# Antibody Fv substitutions against a bacterial hemerythrin-like protein

A methionine in a short loop between helices was the landmark of this site on a bacterial hemerythrin-like domain-containing protein. The neighbouring helices added a largely hydrophobic surface. All structures and binding effects described here were predicted computationally, and none was measured.

Target sequence: MNAISQLTQQHRLCDADFALTEEAVRQADWPKARAVFQAFQRAMLQHFSLEEDSLFPAFEAATGSNMGPTAVMRNEHSQMRALMQDMDQLLSAEHAADYLSCADTLLILMQQHNMKEENILYPMCSQLITGFDAMVSAGSAA

Starting Fv: VH: DVQLKQSGSSLVQPSQSLSVTCTVSGFSLTGNEDHWVRQSPGKGLEWLGVISDEGETEYNAAFISRLSITKDNSKSQVFFKMNSLQARDTAIYYCARSVADPSLSLLMAYWGQGTSVTVSS VL: DIQVTQTPSSLSASLGGKVTITCKTSQDIFNFLAWYQHKPGKGPRLLIHYRNTLQPGIPSRFSGSGSGRDYSFSISNLEPEDIATYYCLQDFKGSTFGGGTKLEIK

This is the structural model for those sequences.
């Protein structure tokens, strides 16, 4: 499976964990909601780490700039981390309505973020980064 | 809305330095970068450099040896300094703020009023 | 550095007509090309970014196209207010303006 397909699959797996968490919250199954949210958050942070530690630096080296597309993506990662921290606190407090409100905001941000990566950034990485497939395969196995 | 106000125009003697301050006010989205651009009579628009909110800079290679861009986020100010001015540096100097776009472009959408600089011959 | 060659340097055209301006880059810029309008005494005005995306409020008679290293900008149905100098800008690696095209309407 090539790097673009692997990265896109990681997006879909994160989407699935997000949906499972939302379902558990709607059912007031708080032990399950907390457990699935932790799995979701872990998957998101692992995906972010692959990009921030390997993909973005390789792109920035290939272009000679860190003030272009990857700067936008890094900023959106920061916003999503902040939202996930808020959602974690709301789950611990069992505040369903406030959690679902934050989740709606995060969903929109995730969908827009993933679309930019899948349609614009990842195709550029494929053309600009030597060893792109191997790099993503190695980061994904961790 | 977002406004960029630049310090006033100046007459500079050859080999001296130019300093321009750009003050940003109004609501601004995250992910901003502040650029400097000049318009000279014979050459049109030239991009000079950019600074991020974190203070990282990139400069046009033709100017990198004599150009310094810095900022003070607590005062919402961006500072432009260029050394060793000559007659060919006579231009209108602009600051501009870019904002992020769904295409991943950083668009110079907001511009200062310009600072006219004349280097006496 | 990425070099940008904009042609022509000047243009004269009739009201209601169509003009086309081209920009060529020294390397692929992945559609990170913008078009600016510049009138004396004012700051530049962004018209188009990412090759062909119109800014809000810009009439559809302005258009952009191209890919890779070759990009074009067109104005159809020319109006007197279109008298200006037009610049392309690559913003893939740093930023580089083209040399500009001065448009006059006869």
């Amino acid at each position: 499976m090539n790097a673009i397909s692997q990265l896109t699959q990681q997006h879909r797996l994160c989407d699935a964990d997000f949906a499972l968490t939302e379902e558990a919250v709607r059912q007031a199954d708080w032990p399950k909601a907390r457990a699935v949210f932790q799995a979701f958050q872990r998957a998101m942070l692992q995906h972010f780490s692959l990009e921030e530690d390997s993909l973005f630096p390789a792109f920035e080296a290939a272009t000679g700039s860190n003030m272009g597309p990857t700067a936008v993506m890094r900023n959106e990662h920061s916003q999503m981390r902040a939202l996930m921290q808020d959602m974690d606190q709301l789950l611990s407090a069992e505040h369903a309505a406030d959690y679902l409100s934050c989740a709606d905001t995060l969903l929109i941000l995730m969908q827009q973020h993933n679309m930019k990566e899948e349609n614009i950034l990842y195709p550029m990485c494929s053309q600009l980064i030597t060893g792109f497939d191997a790099m993503v395969s190695a980061g994904s196995a961790a | 809305d977002v406004q960029l106000k630049q310090s006033g125009s100046s007459l500079v003697q050859p080999s001296q330095s130019l300093s321009v301050t750009c003050t940003v006010s109004g609501f601004s989205l995250t992910g901003n970068e502040d650029h400097w651009v000049r318009q000279s009579p014979g050459k049109g628009l030239e991009w000079l450099g950019v600074i991020s909110d974190e203070g990282e800079t990139e400069y046009n290679a033709a100017f990198i040896s004599r150009l310094s861009i810095t900022k003070d986020n607590s005062k919402s100010q961006v500072f432009f300094k260029m050394n060793s001015l000559q007659a060919r540096d006579t231009a209108i100097y602009y600051c501009a703020r870019s904002v992020a776009d769904p295409s991943l472009s950083l668009l110079m959408a907001y511009w200062g009023q310009g600072t006219s600089v004349t280097v006496s011959s | 550095d990425i070099q940008v060659t904009q042609t022509p340097s000047s243009l004269s055209a009739s009201l209601g007509g169509k003009v086309t301006i081209t920009c060529k880059t020294s390397q692929d810029i992945f559609n990170f090309l913008a078009w600016y309008q510049h009138k004396p005494g004012k700051g530049p005005r962004l018209l188009i970014h990412y090759r062909n995306t119109l800014q809000p409020g810009i009439p559809s008679r302005f258009s952009g196209s191209g890919s890779g290293r070759d990009y074009s900008f067109s104005i159809s149905n020319l109006e007197p207010e279109d008298i200006a100098t037009y610049y392309c800008l690559q913003d893939f690696k740093g930023s580089t303006f083209g040399g500009g095209t001065k448009l006059e309407i006869k």

The prefixes H: and L: mark the binder's heavy and light chains, and unprefixed residues belong to the target. Numbering runs sequentially along each chain. Every round made one substitution in the current lead, the best design up to then.

## Round 1: L:Phe32Trp

L:Phe32, in CDR-L1, packed against Pro69 and Met124. Predicted engagement of the target waned with tryptophan, so the substitution was dropped. The indole kept both partners and L:Tyr50 reached Ile120, but H:Leu106 lost Val72. The larger ring may have nudged the surrounding loops out of place.

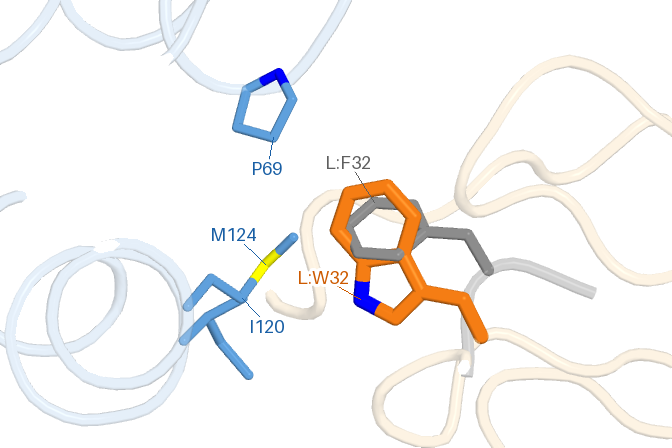
L:Phe32Trp with Pro69, Ile120 and Met124, showing the old side chain in gray, the new one in orange and target residues in blue. Here and below, any dashes link polar atoms that lie close in one sampled model; the text counts only contacts that most of the models share.

## Round 2: H:Glu58Tyr

H:Glu58, in CDR-H2, hydrogen-bonded to Ser65 and the Asn66 backbone and packed against Ser65 and Met67. Modelling placed the tyrosine variant far below the current lead, and it was discarded. No reliable pose emerged. A bulky phenol probably could not reproduce the carboxylate's hold on the target loop.

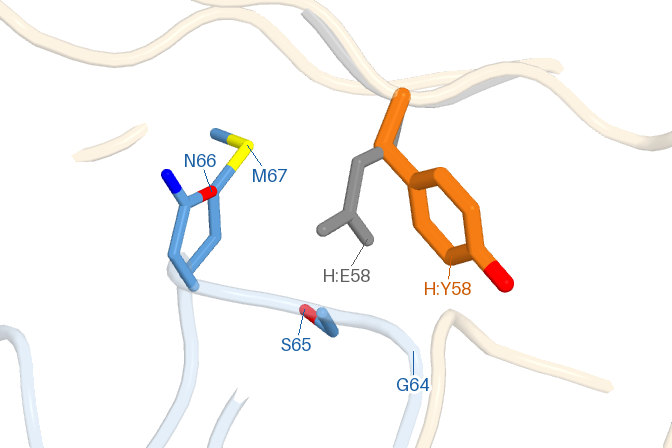
H:Glu58Tyr, overlaid on the earlier design's pose, with Gly64, Ser65, Asn66 and Met67.

## Round 3: H:Leu104Tyr

H:Leu104, in CDR-H3, nestled among Pro69, Val72, Met73, Lys116 and Ile120. Predicted affinity with tyrosine showed a steep decline from the current lead, so leucine stayed. The variant could not be placed confidently on the target. The pocket was plausibly too tight and nonpolar for a long ring tipped with a hydroxyl.

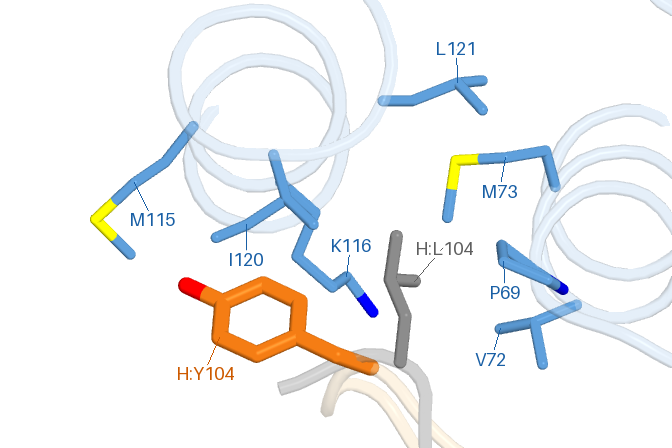
H:Leu104Tyr with Pro69, Val72, Met73, Met115, Lys116, Ile120 and Leu121.

## Round 4: H:Glu58Phe

H:Glu58, with its hydrogen bonds to Ser65 and Asn66, was next replaced by phenylalanine. Computed engagement of the target fell sharply, and glutamate was retained. The pose was again uncertain. Rings with and without a hydroxyl had now fared alike, suggesting that aromatic bulk, loss of the carboxylate, or both were responsible.

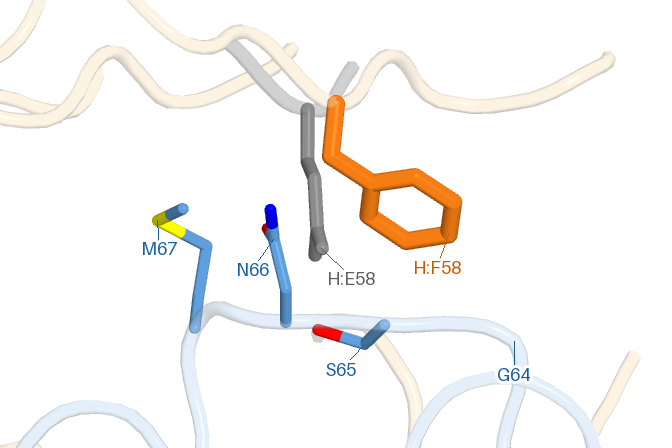
H:Glu58Phe with Gly64, Ser65, Asn66 and Met67.

## Round 5: H:Glu33Gln

H:Glu33, in CDR-H1, lay against Met67. Predictions put the glutamine variant above the current lead, and it became the new lead. H:Gln33 kept the packing and added a hydrogen bond to the Met67 backbone. An amide can donate a hydrogen bond where a charged carboxylate cannot, and removing a charge beside methionine may also have helped.

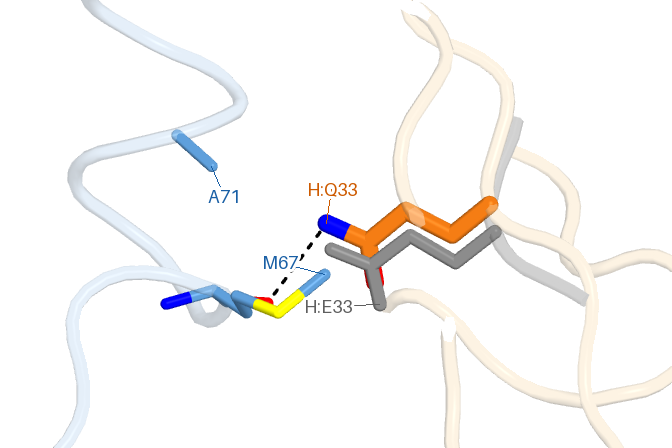
H:Glu33Gln with Met67 and Ala71.

## Round 6: H:Gln33 background, L:Phe92Leu

L:Phe92, in CDR-L3, rested on Thr63 in the current lead. Expected affinity with leucine showed no real departure, and the substitution was not adopted. Leucine only grazed Met124, while L:Phe32 and L:Tyr50 picked up Ile120. Those contacts may have offset the lost ring.

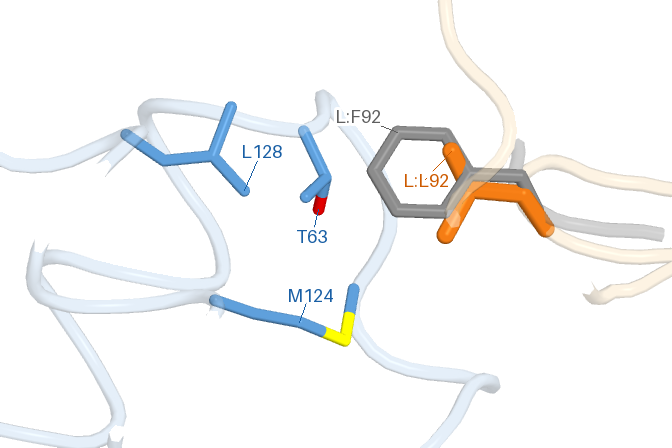
L:Phe92Leu with Thr63, Met124 and Leu128.

## Round 7: H:Leu106Val

H:Leu106, in CDR-H3, packed against Val72. Modelled engagement by the valine variant persisted essentially unchanged, and the current lead stood. The shorter side chain made no consistent target contact, while L:Phe32 gained Ile120. The leucine's contact therefore appeared dispensable.

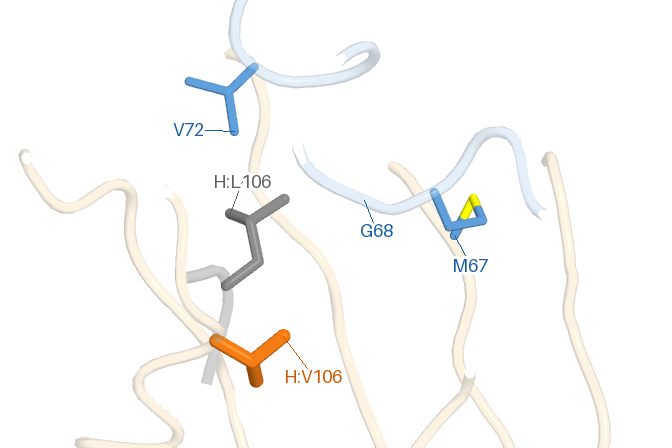
H:Leu106Val with Met67, Gly68 and Val72.

## Round 8: H:Gly31Phe

H:Gly31, in CDR-H1, just brushed Asn75. The phenylalanine variant was predicted to rank above the current lead and took its place, carrying H:Gln33 along. The ring packed against Ala71, Val72 and Asn75, although H:Thr30 lost its hydrogen bond to Asn75. Covering a helix surface that glycine left open probably outweighed that loss.

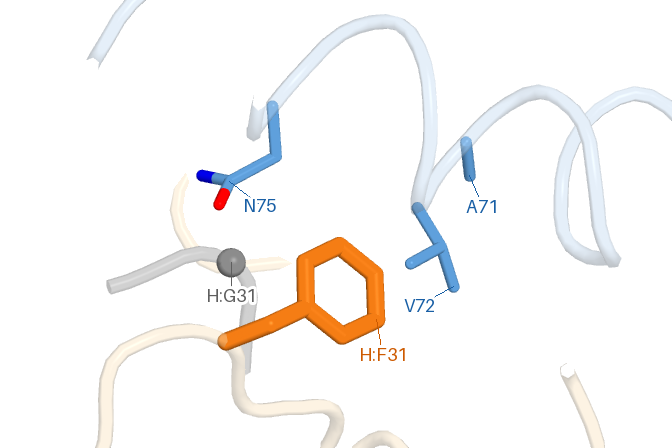
H:Gly31Phe with Ala71, Val72 and Asn75.

## Round 9: H:Leu106Val

With H:Phe31 present, H:Leu106 only skimmed Met67, Gly68 and Val72, and valine was tried again. Predicted affinity stayed about the same, so leucine remained. Valine packed against Gly68, H:Gln33 gained packing on Met67, and H:Glu58 added contacts with Ser65 and the Asn66 backbone. The contacts did not explain why these additions brought no benefit.

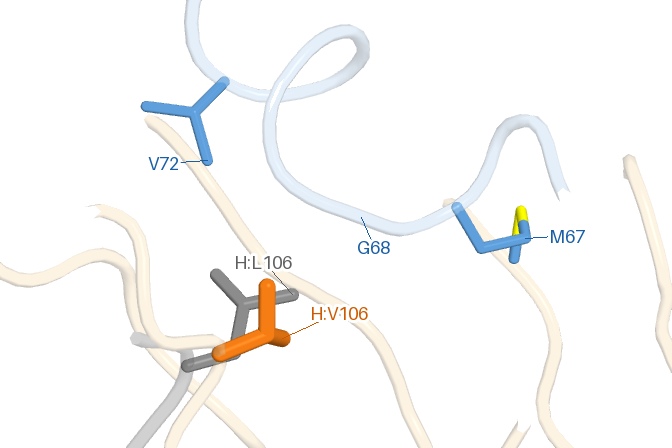
H:Leu106Val with Met67, Gly68 and Val72.

## Round 10: H:Ser103Phe

H:Ser103, in CDR-H3, made glancing contact with Ile120. Computed engagement held steady with phenylalanine, which was not kept. The ring touched Ile120 just as lightly, while L:Lys93 gained Thr63. Unlike H:Phe31, it apparently found little surface to cover.

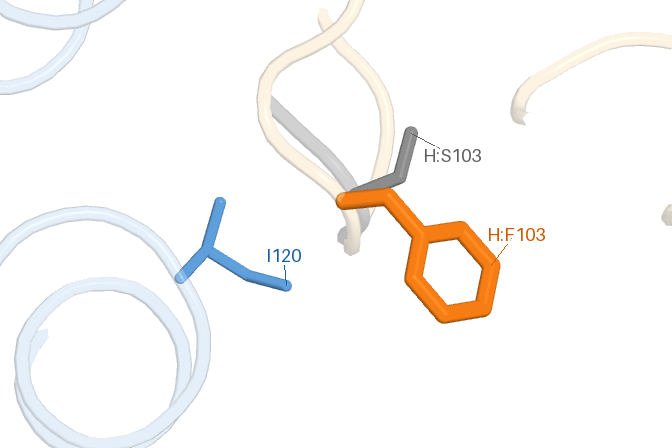
H:Ser103Phe with Ile120.

## Round 11: H:Ser52Asn

H:Ser52, in CDR-H2, sat against Met67. Modelling left the asparagine variant level with the current lead, which was retained. Asparagine kept that contact, and packing appeared between H:Gln33 and Met67, H:Glu58 and Ser65, and H:Leu106 and Gly68. The new amide formed no hydrogen bond to the target, perhaps explaining its lack of advantage.

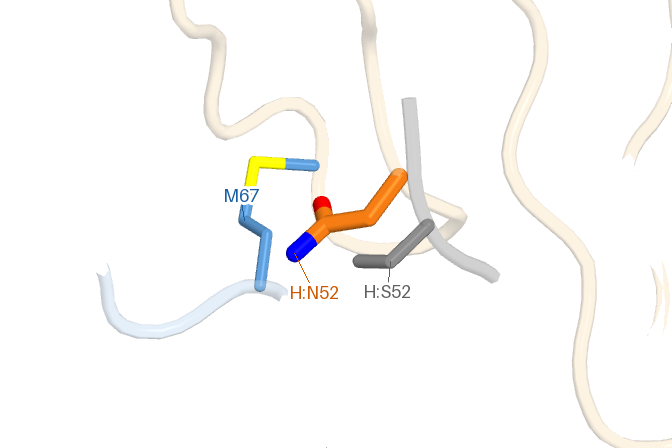
H:Ser52Asn with Met67.

## Round 12: H:Leu104Pro

H:Leu104 still occupied the pocket of Pro69, Val72, Met73, Lys116 and Ile120. Expected affinity declined with proline, and the variant was set aside. Proline lost Val72 and Met73 while keeping the other partners, and L:Phe92 gained Met124. It probably underfilled a pocket that tyrosine had overfilled, and may also have constrained the loop.

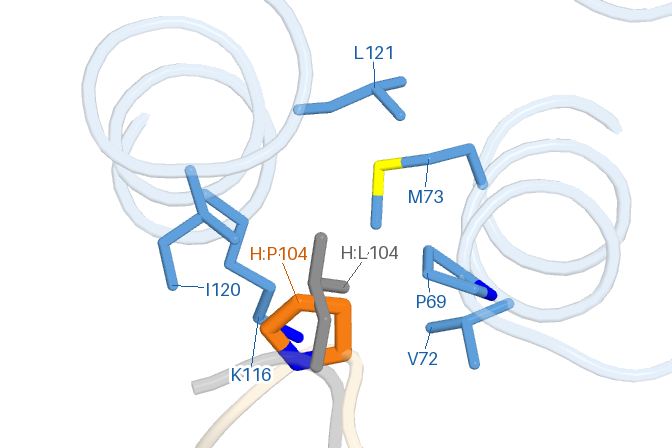
H:Leu104Pro with Pro69, Val72, Met73, Lys116, Ile120 and Leu121.

## Round 13: H:Leu29Ala

H:Leu29, in CDR-H1, had no stable contact with the target. Predicted engagement was much the same with alanine, and the current lead stood. Alanine also stayed clear of the target, consistent with a position outside the interface.

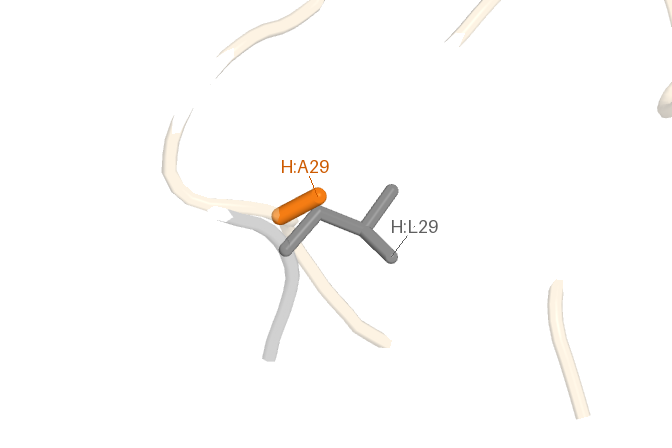
H:Leu29Ala, with no target residue near enough to draw.

## Round 14: H:Glu56Gln

H:Glu56, in CDR-H2, lightly touched Asn66 and Met67 in the current lead. Predictions ranked the glutamine variant about level, and it was not carried forward. The faint contacts persisted, and L:Phe92 gained Met124. The same exchange had helped at H:33, but here the amide apparently found no hydrogen-bond partner.

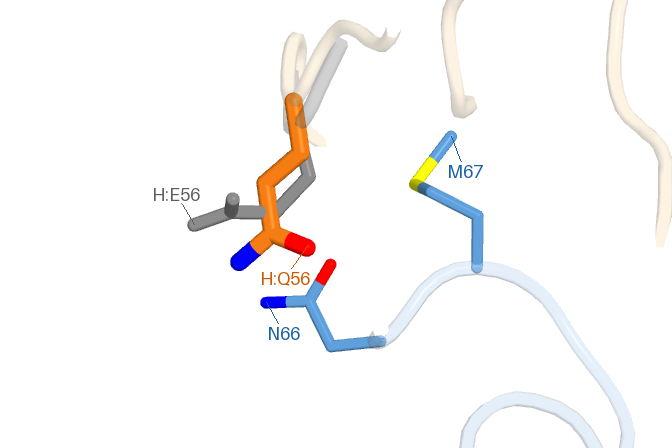
H:Glu56Gln with Asn66 and Met67.

## The resulting design

The best design combined H:Glu33Gln and H:Gly31Phe. It was predicted to bind far better than the starting Fv, with a confidently modelled interface.

Final Fv: VH: DVQLKQSGSSLVQPSQSLSVTCTVSGFSLTFNQDHWVRQSPGKGLEWLGVISDEGETEYNAAFISRLSITKDNSKSQVFFKMNSLQARDTAIYYCARSVADPSLSLLMAYWGQGTSVTVSS VL: DIQVTQTPSSLSASLGGKVTITCKTSQDIFNFLAWYQHKPGKGPRLLIHYRNTLQPGIPSRFSGSGSGRDYSFSISNLEPEDIATYYCLQDFKGSTFGGGTKLEIK

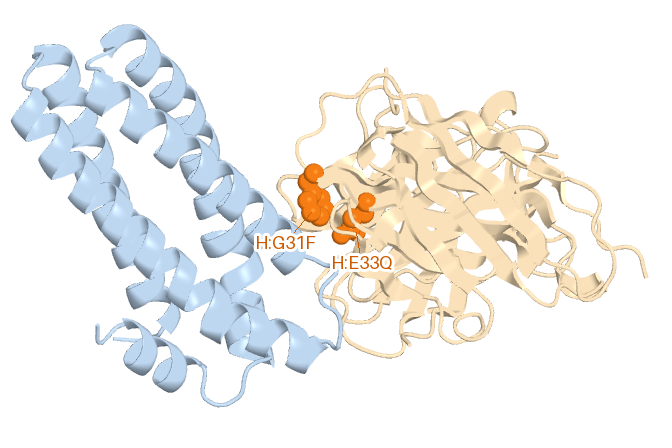
The whole final complex, with the target in pale blue, the binder in pale orange and side chains that differ from the start as orange spheres.

## What the target wants from a binder

On the helices, the predictions favored well-fitted hydrophobic side chains: leucine at H:104 in the pocket around Val72, Met73 and Ile120, and phenylalanine at H:31 across Ala71, Val72 and Asn75. Phenylalanine was preferred to tryptophan at L:32, against Pro69, Ile120 and Met124. L:Phe30 covered Met124, Gln127 and Leu128, but was never varied.

Along the target loop, the predictions favored hydrogen bonding, with glutamine at H:33 reaching the Met67 backbone and glutamate at H:58 holding Ser65. H:Val50 and H:Ser52 packed against Met67 itself.

They argued most strongly against aromatic rings at H:58 and tyrosine at H:104, and less strongly against proline at H:104 and tryptophan at L:32. The substitutions tried at H:29, H:52, H:56, H:103, H:106 and L:92 made little predicted difference.